Designing a minibinder against a SAICAR synthetase/ADE2 N-terminal domain-containing protein

The target, from Bilateria: MLSKECDMIPIEWVTRRLATGSFLKRLSGVPKGYRFHPLKHETLYKDDANHNPHWSVGQIISAKFKYNDVLIGPTEVDIMTRTYILVSEVLEKIWASYNCVLVNMKIEFGVDRSRKTGS

The starting binder: MSEEEMLRQLVKALVEQGAPDPEYLKEKLEEIVDELEDAIVENEDGEVLAPSKENIEKVKKQLYRLIELLEEEIEKQAKKQ

Predicted starting complex, target first:
Amino acid sequence: MLSKECDMIPIEWVTRRLATGSFLKRLSGVPKGYRFHPLKHETLYKDDANHNPHWSVGQIISAKFKYNDVLIGPTEVDIMTRTYILVSEVLEKIWASYNCVLVNMKIEFGVDRSRKTGS
Amino acid sequence: MSEEEMLRQLVKALVEQGAPDPEYLKEKLEEIVDELEDAIVENEDGEVLAPSKENIEKVKKQLYRLIELLEEEIEKQAKKQ
């Protein structure tokens, strides 16, 4: 039995539709319950010692993360950006069909250690 | 619109917008299913809380159906050759 191994890119990919109490601690001036239009997108560098600071797309690209033969460059960041936005929209539509608004979503991406170049 | 039609429209959107490797997308959707109990939603009464167990199971079922539809679309495209 073989399991798939991944190198995890140290970025948290976050979307938010509503400003909640815990989120309000990070941003001043945003009223409780504010609804973001368009959906709010954030990328955070996983660094617990520094409280997972916000990183721009440019900062992610400049870090030049590399796992095996895969460099995480502009193309890879664009794919991940489009992917997590699509996933969040899918989830929002499904939750909406049960009269619920998904407040936020957080995912992480990895590079499969057996992955080859493509797409 | 029915639930099935909604899911098929979502699959179409994922494919047309250049979704990444469908297996990768499947893995992310499954990851989300495993964390559904940790989701935070606004319910129809405007309360921000963890979803009901009933709604978690309904959303989980819909996500598995979505994954099935994605796999079918991938198989169809592979057979066009």

All structures and binding effects described here are computer predictions rather than laboratory measurements.

Q: Y24D and V41A alter the starting binder, whose Tyr24 touches target Phe109 and Gly110, and whose Val41 rests against target Trp95 and Cys100 through Leu102. Which way does binding move?

A: Predicted binding deteriorates sharply, and no reliable pose emerges. Both edits remove nonpolar surface, which probably weakens both patches.

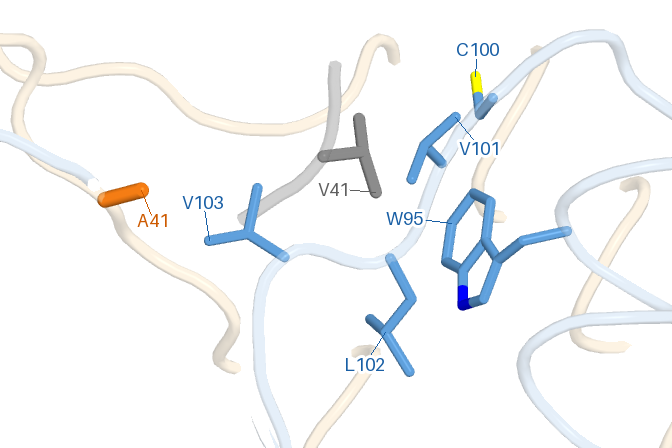
V41A, overlaid on the earlier pose beside target Trp95 and Cys100 through Val103, with the old side chain gray, the new orange and the target blue. These views use one predicted model apiece and draw its polar contacts as dashes; the text follows the consensus of the predictions, so the two can differ.

Q: E44Q changes a loop residue whose backbone bonds to target Asn99, and L63E replaces a leucine against target Leu91 and Ile94. Is affinity lost?

A: Yes, predicted affinity falls. Gln44 keeps the backbone bond, but Glu63 only grazes the hydrophobic pair, where a charge is probably unwelcome.

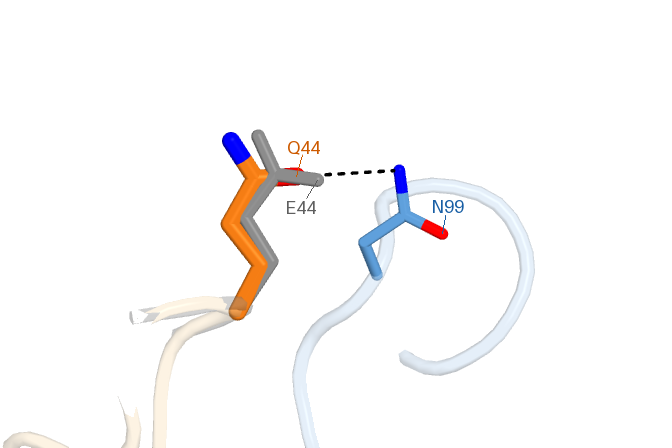
E44Q beside target Asn99.

Q: M6Y replaces a methionine against target Lys93, Ile94 and Ser97, and A39M an alanine just reaching target Trp95 and Leu102. Is a gain or loss likely?

A: A gain is predicted, and this becomes the working design. Met39 settles against Trp95 and Leu102, perhaps outweighing the first helix's reduced contact, including Tyr6 merely brushing Lys93. Neither edit is tested alone.

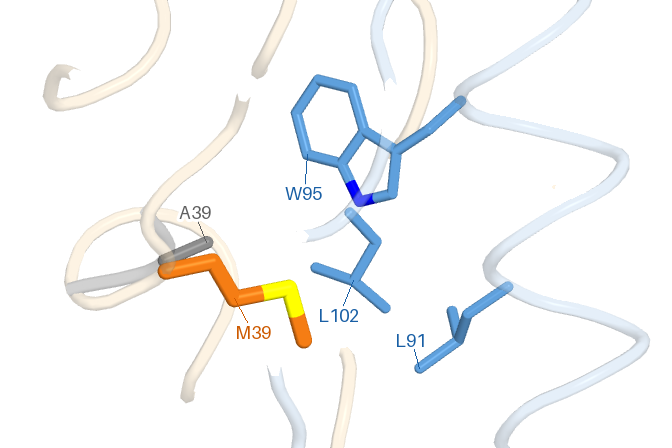
A39M near target Leu91, Trp95 and Leu102.

Q: E31V, V41Y and Q62L change residues touching, respectively, target Met1, the Trp95 patch, and Ile94 and Tyr98. Will this design bind worse?

A: Yes, far worse in the prediction. Val31 loses contact, Leu62 cannot hydrogen-bond to Tyr98, and Tyr41 bonds to Trp95 but leaves Cys100. Binder Glu42 also loses its salt bridge to target Arg35, suggesting that the ring disturbs the strand.

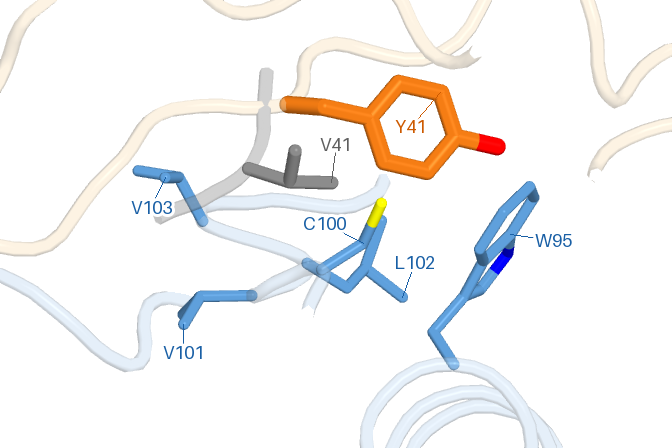
V41Y beside target Trp95 and Cys100 through Val103.

Q: E35V and L36Y alter residues grazing target Lys106 and Trp95. E42D shortens a glutamate that touches target Leu18, pairs with Arg35 and bonds to the Val101 backbone. Are they worth keeping?

A: No, predicted binding declines. Tyr36 reaches Trp95, but Asp42 loses all those interactions. The right charge apparently needs sufficient reach too.

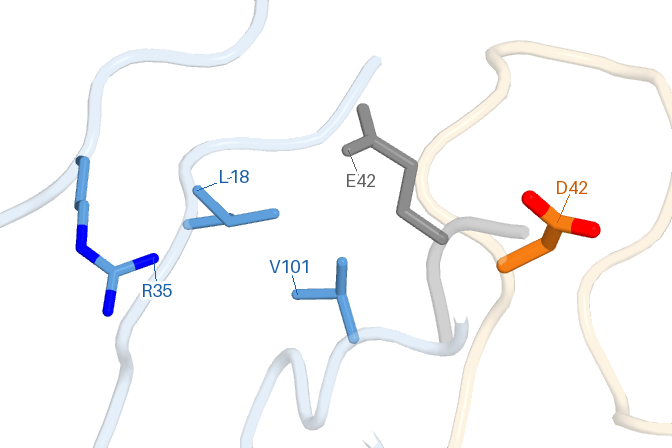
E42D near target Leu18, Arg35 and Val101.

Q: L14F, V59I and L63A change residues against, respectively, target Leu86, the Ile94/Trp95/Tyr98 cluster, and Leu91. How does binding respond?

A: Predicted binding deteriorates greatly, leaving the pose uncertain. Enlarging two side chains and shrinking another may spoil the fit along the target helix.

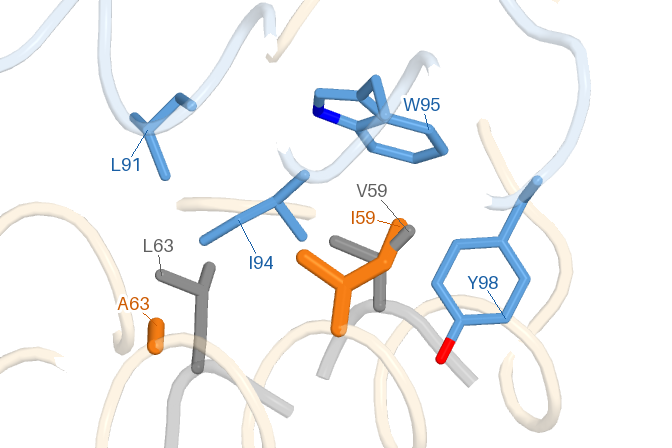
V59I and L63A near target Leu91, Ile94, Trp95 and Tyr98.

Q: K28D replaces a lysine that lies along target Ile107 and Phe109 and bonds to the Glu108 backbone. V41F replaces the valine by target Trp95, Cys100 and Leu102. Does affinity drop?

A: Yes, the predicted loss is large. Asp28 retains only Phe109 and brings negative charge near Glu108. Phe41 leaves Cys100 and the bridge to target Arg35 disappears, as with Tyr41, again suggesting crowding.

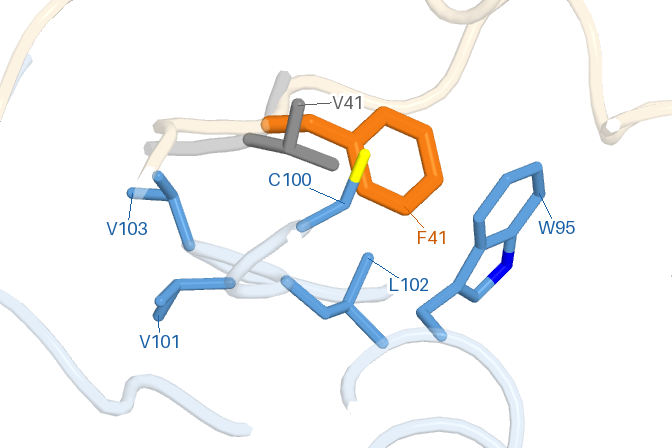
V41F beside target Trp95 and Cys100 through Val103.

Q: E30Y changes a residue without lasting target contact, and V59Y the valine among target Ile94, Trp95 and Tyr98. Should affinity rise or fall?

A: It is expected to fall steeply, and no dependable pose is found. Tyrosine may be too bulky for the valine's niche.

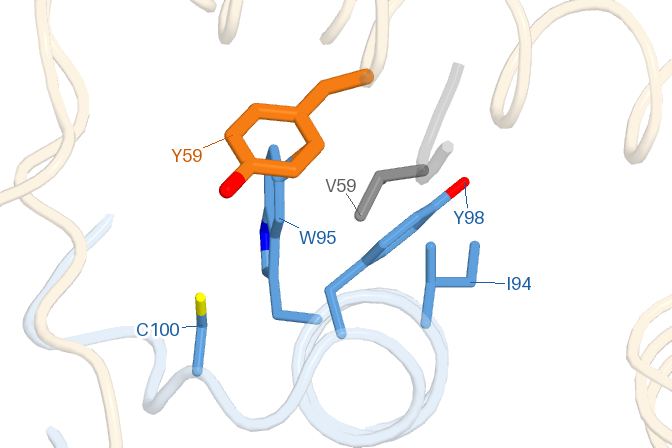
V59Y among target Ile94, Trp95, Tyr98 and Cys100.

Q: L29G replaces a leucine against target Val87, and E44Y the glutamate beside target Asn99. Does this design bind less well?

A: Yes, much less well by prediction, with its placement unresolved. Glycine removes a hydrophobic contact and may destabilize the binder's second helix, though Tyr44 could contribute.

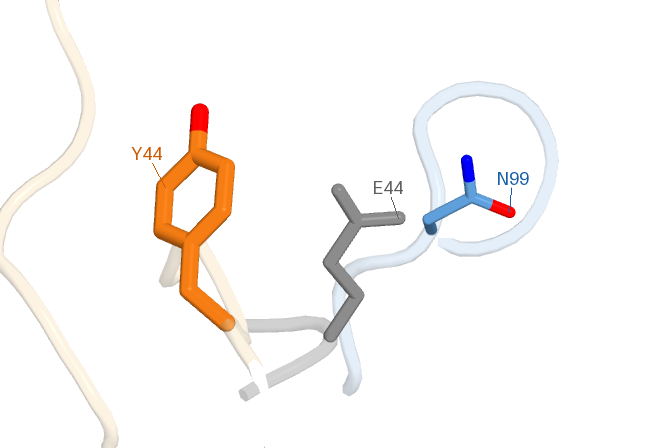
E44Y, overlaid on the earlier pose beside target Asn99.

Q: E31Y and D34F replace residues contacting target Met1, while L63I reshapes the leucine against target Leu91. Would adopting them help?

A: No, computed binding declines. Neither ring finds a stable partner, and Ile63 only skims Leu91 and Ile94. Shape may matter here as well as hydrophobicity.

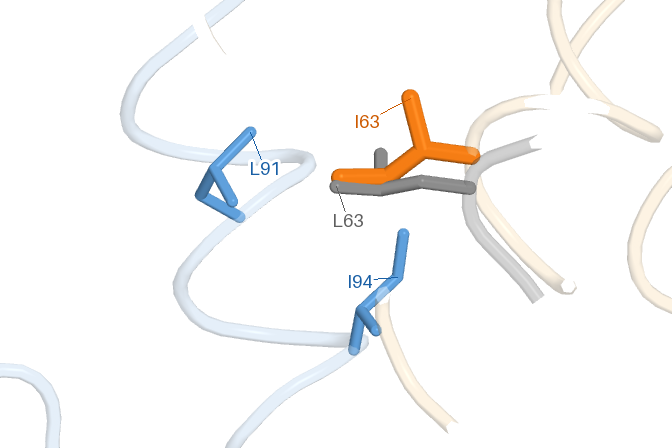
L63I near target Leu91 and Ile94.

Q: Y24F and K28A alter residues flanking target Phe109, and V48G a strand residue grazing target Val103. In which direction does binding go?

A: Predicted binding deteriorates. Phe24 adds contacts that include target Ile79, Met80 and Thr83, but Ala28 gives up Phe109 and the bond to target Glu108. That loss, or a strand loosened by glycine, may dominate.

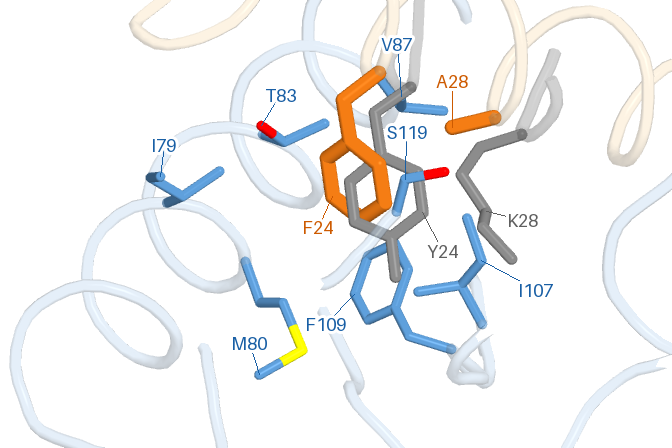
Y24F and K28A near target Ile79, Met80, Thr83, Val87, Ile107 and Phe109.

Q: E30D shortens a residue with no persistent target partner, and M39W replaces the methionine against target Trp95 and Leu102. Does affinity suffer?

A: Yes, heavily, according to the prediction. Trp39 trades Trp95 for target Leu91 and Met105, while binder Lys28 and Ile32 lose contacts. The ring may displace the second helix, which aspartate could also weaken.

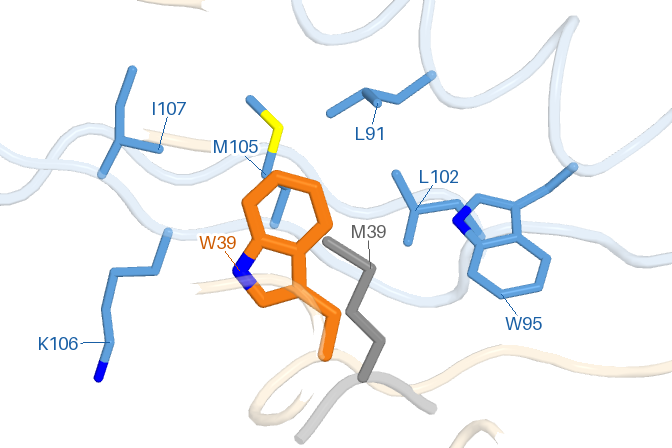
M39W among target Leu91, Trp95, Leu102 and Met105 through Ile107.

Q: P20A replaces a proline against target Ile79 and Arg82, and E42L the glutamate paired with target Arg35. Is affinity likely to be gained or lost?

A: A loss is predicted. Ala20 falls out of contact. Leu42 still touches target Leu18 and bonds to Val101 but cannot form a salt bridge, so both edits plausibly cost something.

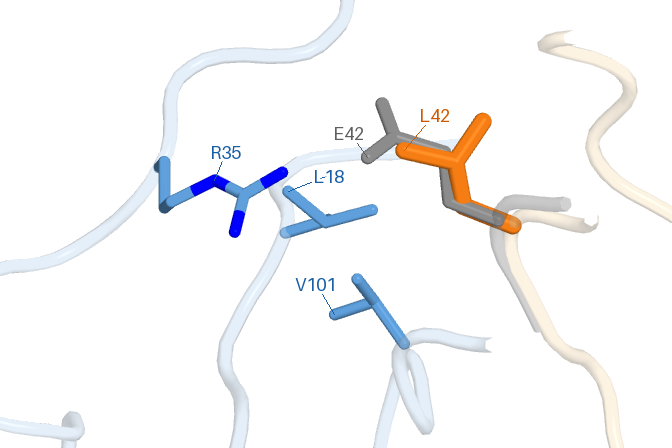
E42L near target Leu18, Arg35 and Val101.

Q: L25Q replaces a leucine against target Thr83 and Val87, E35A a glutamate grazing target Lys106, and V41T the valine by target Trp95. Will binding be weaker?

A: Yes, it is modelled as far weaker. Gln25 leaves both partners, and binder Leu29 also loses Val87. Thr41 keeps the valine's contacts, so added polarity at either hydrophobic site may be responsible.

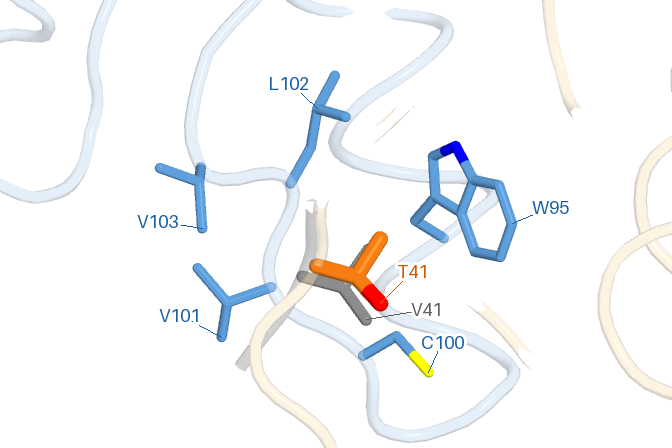
V41T beside target Trp95 and Cys100 through Val103.

Q: E42W replaces the partner of target Arg35, and L63W the leucine against target Leu91. Are these edits worth adopting?

A: No, predicted binding declines sharply. Both rings touch more of the target, yet the salt bridge vanishes and binder Pro20, Leu25 and Lys28 lose contacts. The added bulk probably shifts the binder.

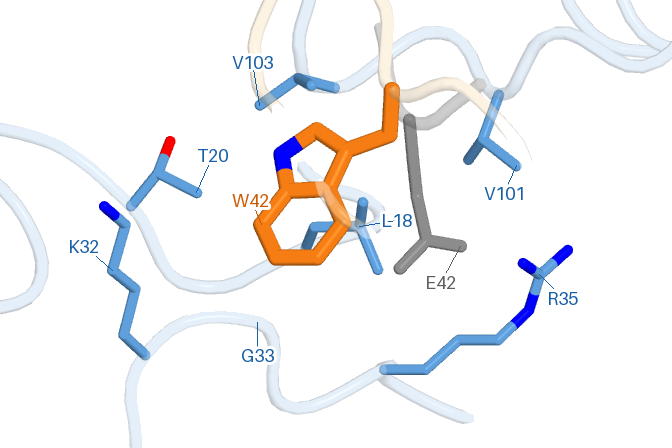
E42W near target Leu18, Thr20, Gly33, Arg35, Val101 and Val103.

Q: Y24M replaces the tyrosine by target Phe109 and Gly110. E35Q and N55Q alter residues lightly touching target Lys106 and the Trp95 patch, respectively. Which way does binding shift?

A: Predicted binding improves, and this becomes the working design. Met24 spans target Ile79, Thr83 and Phe109, and Gln55 rests on Trp95, although binder Met39 loses that contact. Gln35 still grazes Lys106. Better packing is plausible, but no single edit can be credited.

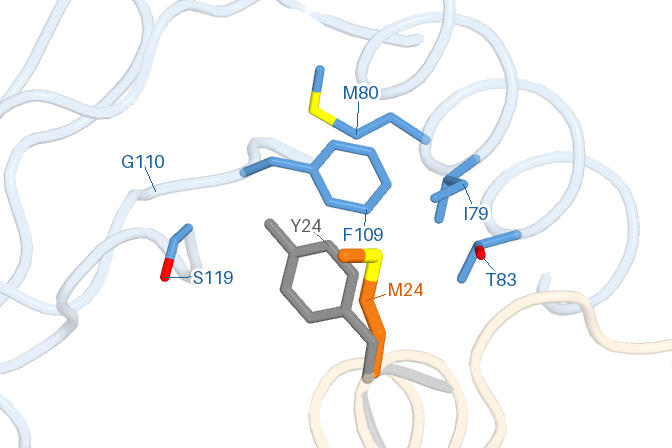
Y24M near target Ile79, Met80, Thr83, Phe109 and Gly110.

This design, carrying M6Y, Y24M, E35Q, A39M and N55Q, is predicted to be the best overall: MSEEEYLRQLVKALVEQGAPDPEMLKEKLEEIVDQLEDMIVENEDGEVLAPSKEQIEKVKKQLYRLIELLEEEIEKQAKKQ

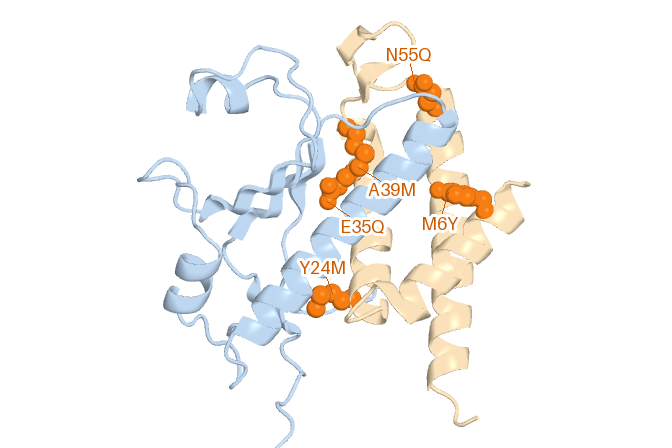
The final complex, with the target pale blue, the binder pale orange and side chains that differ from the start as orange spheres.

The predictions favor a binder that covers the target helix from Ile79 to Tyr98 with well-fitted nonpolar side chains: Leu14, Pro20, Leu25, Leu29, Ile32, Val59 and Leu63. Flexible methionines at binder positions 24 and 39, and glutamine at 55, accompany the gains. Binder Ile40 and Glu42 pair backbone to backbone with target Val103 and Val101, and between them a compact, nonpolar Val41 appears to suit the Trp95 patch.

The favored polar contacts link binder Glu42 to target Arg35, Lys28 to the Glu108 backbone, Gln62 to Tyr98, Glu27 to Lys4 and Glu44 to Asn99. The predictions discourage large rings at binder positions 39, 41, 42, 59 and 63, polar groups in the hydrophobic patches, shortening Lys28 or Glu42, and glycine within a helix or strand. Because edits always come in groups, each of these preferences is an inference.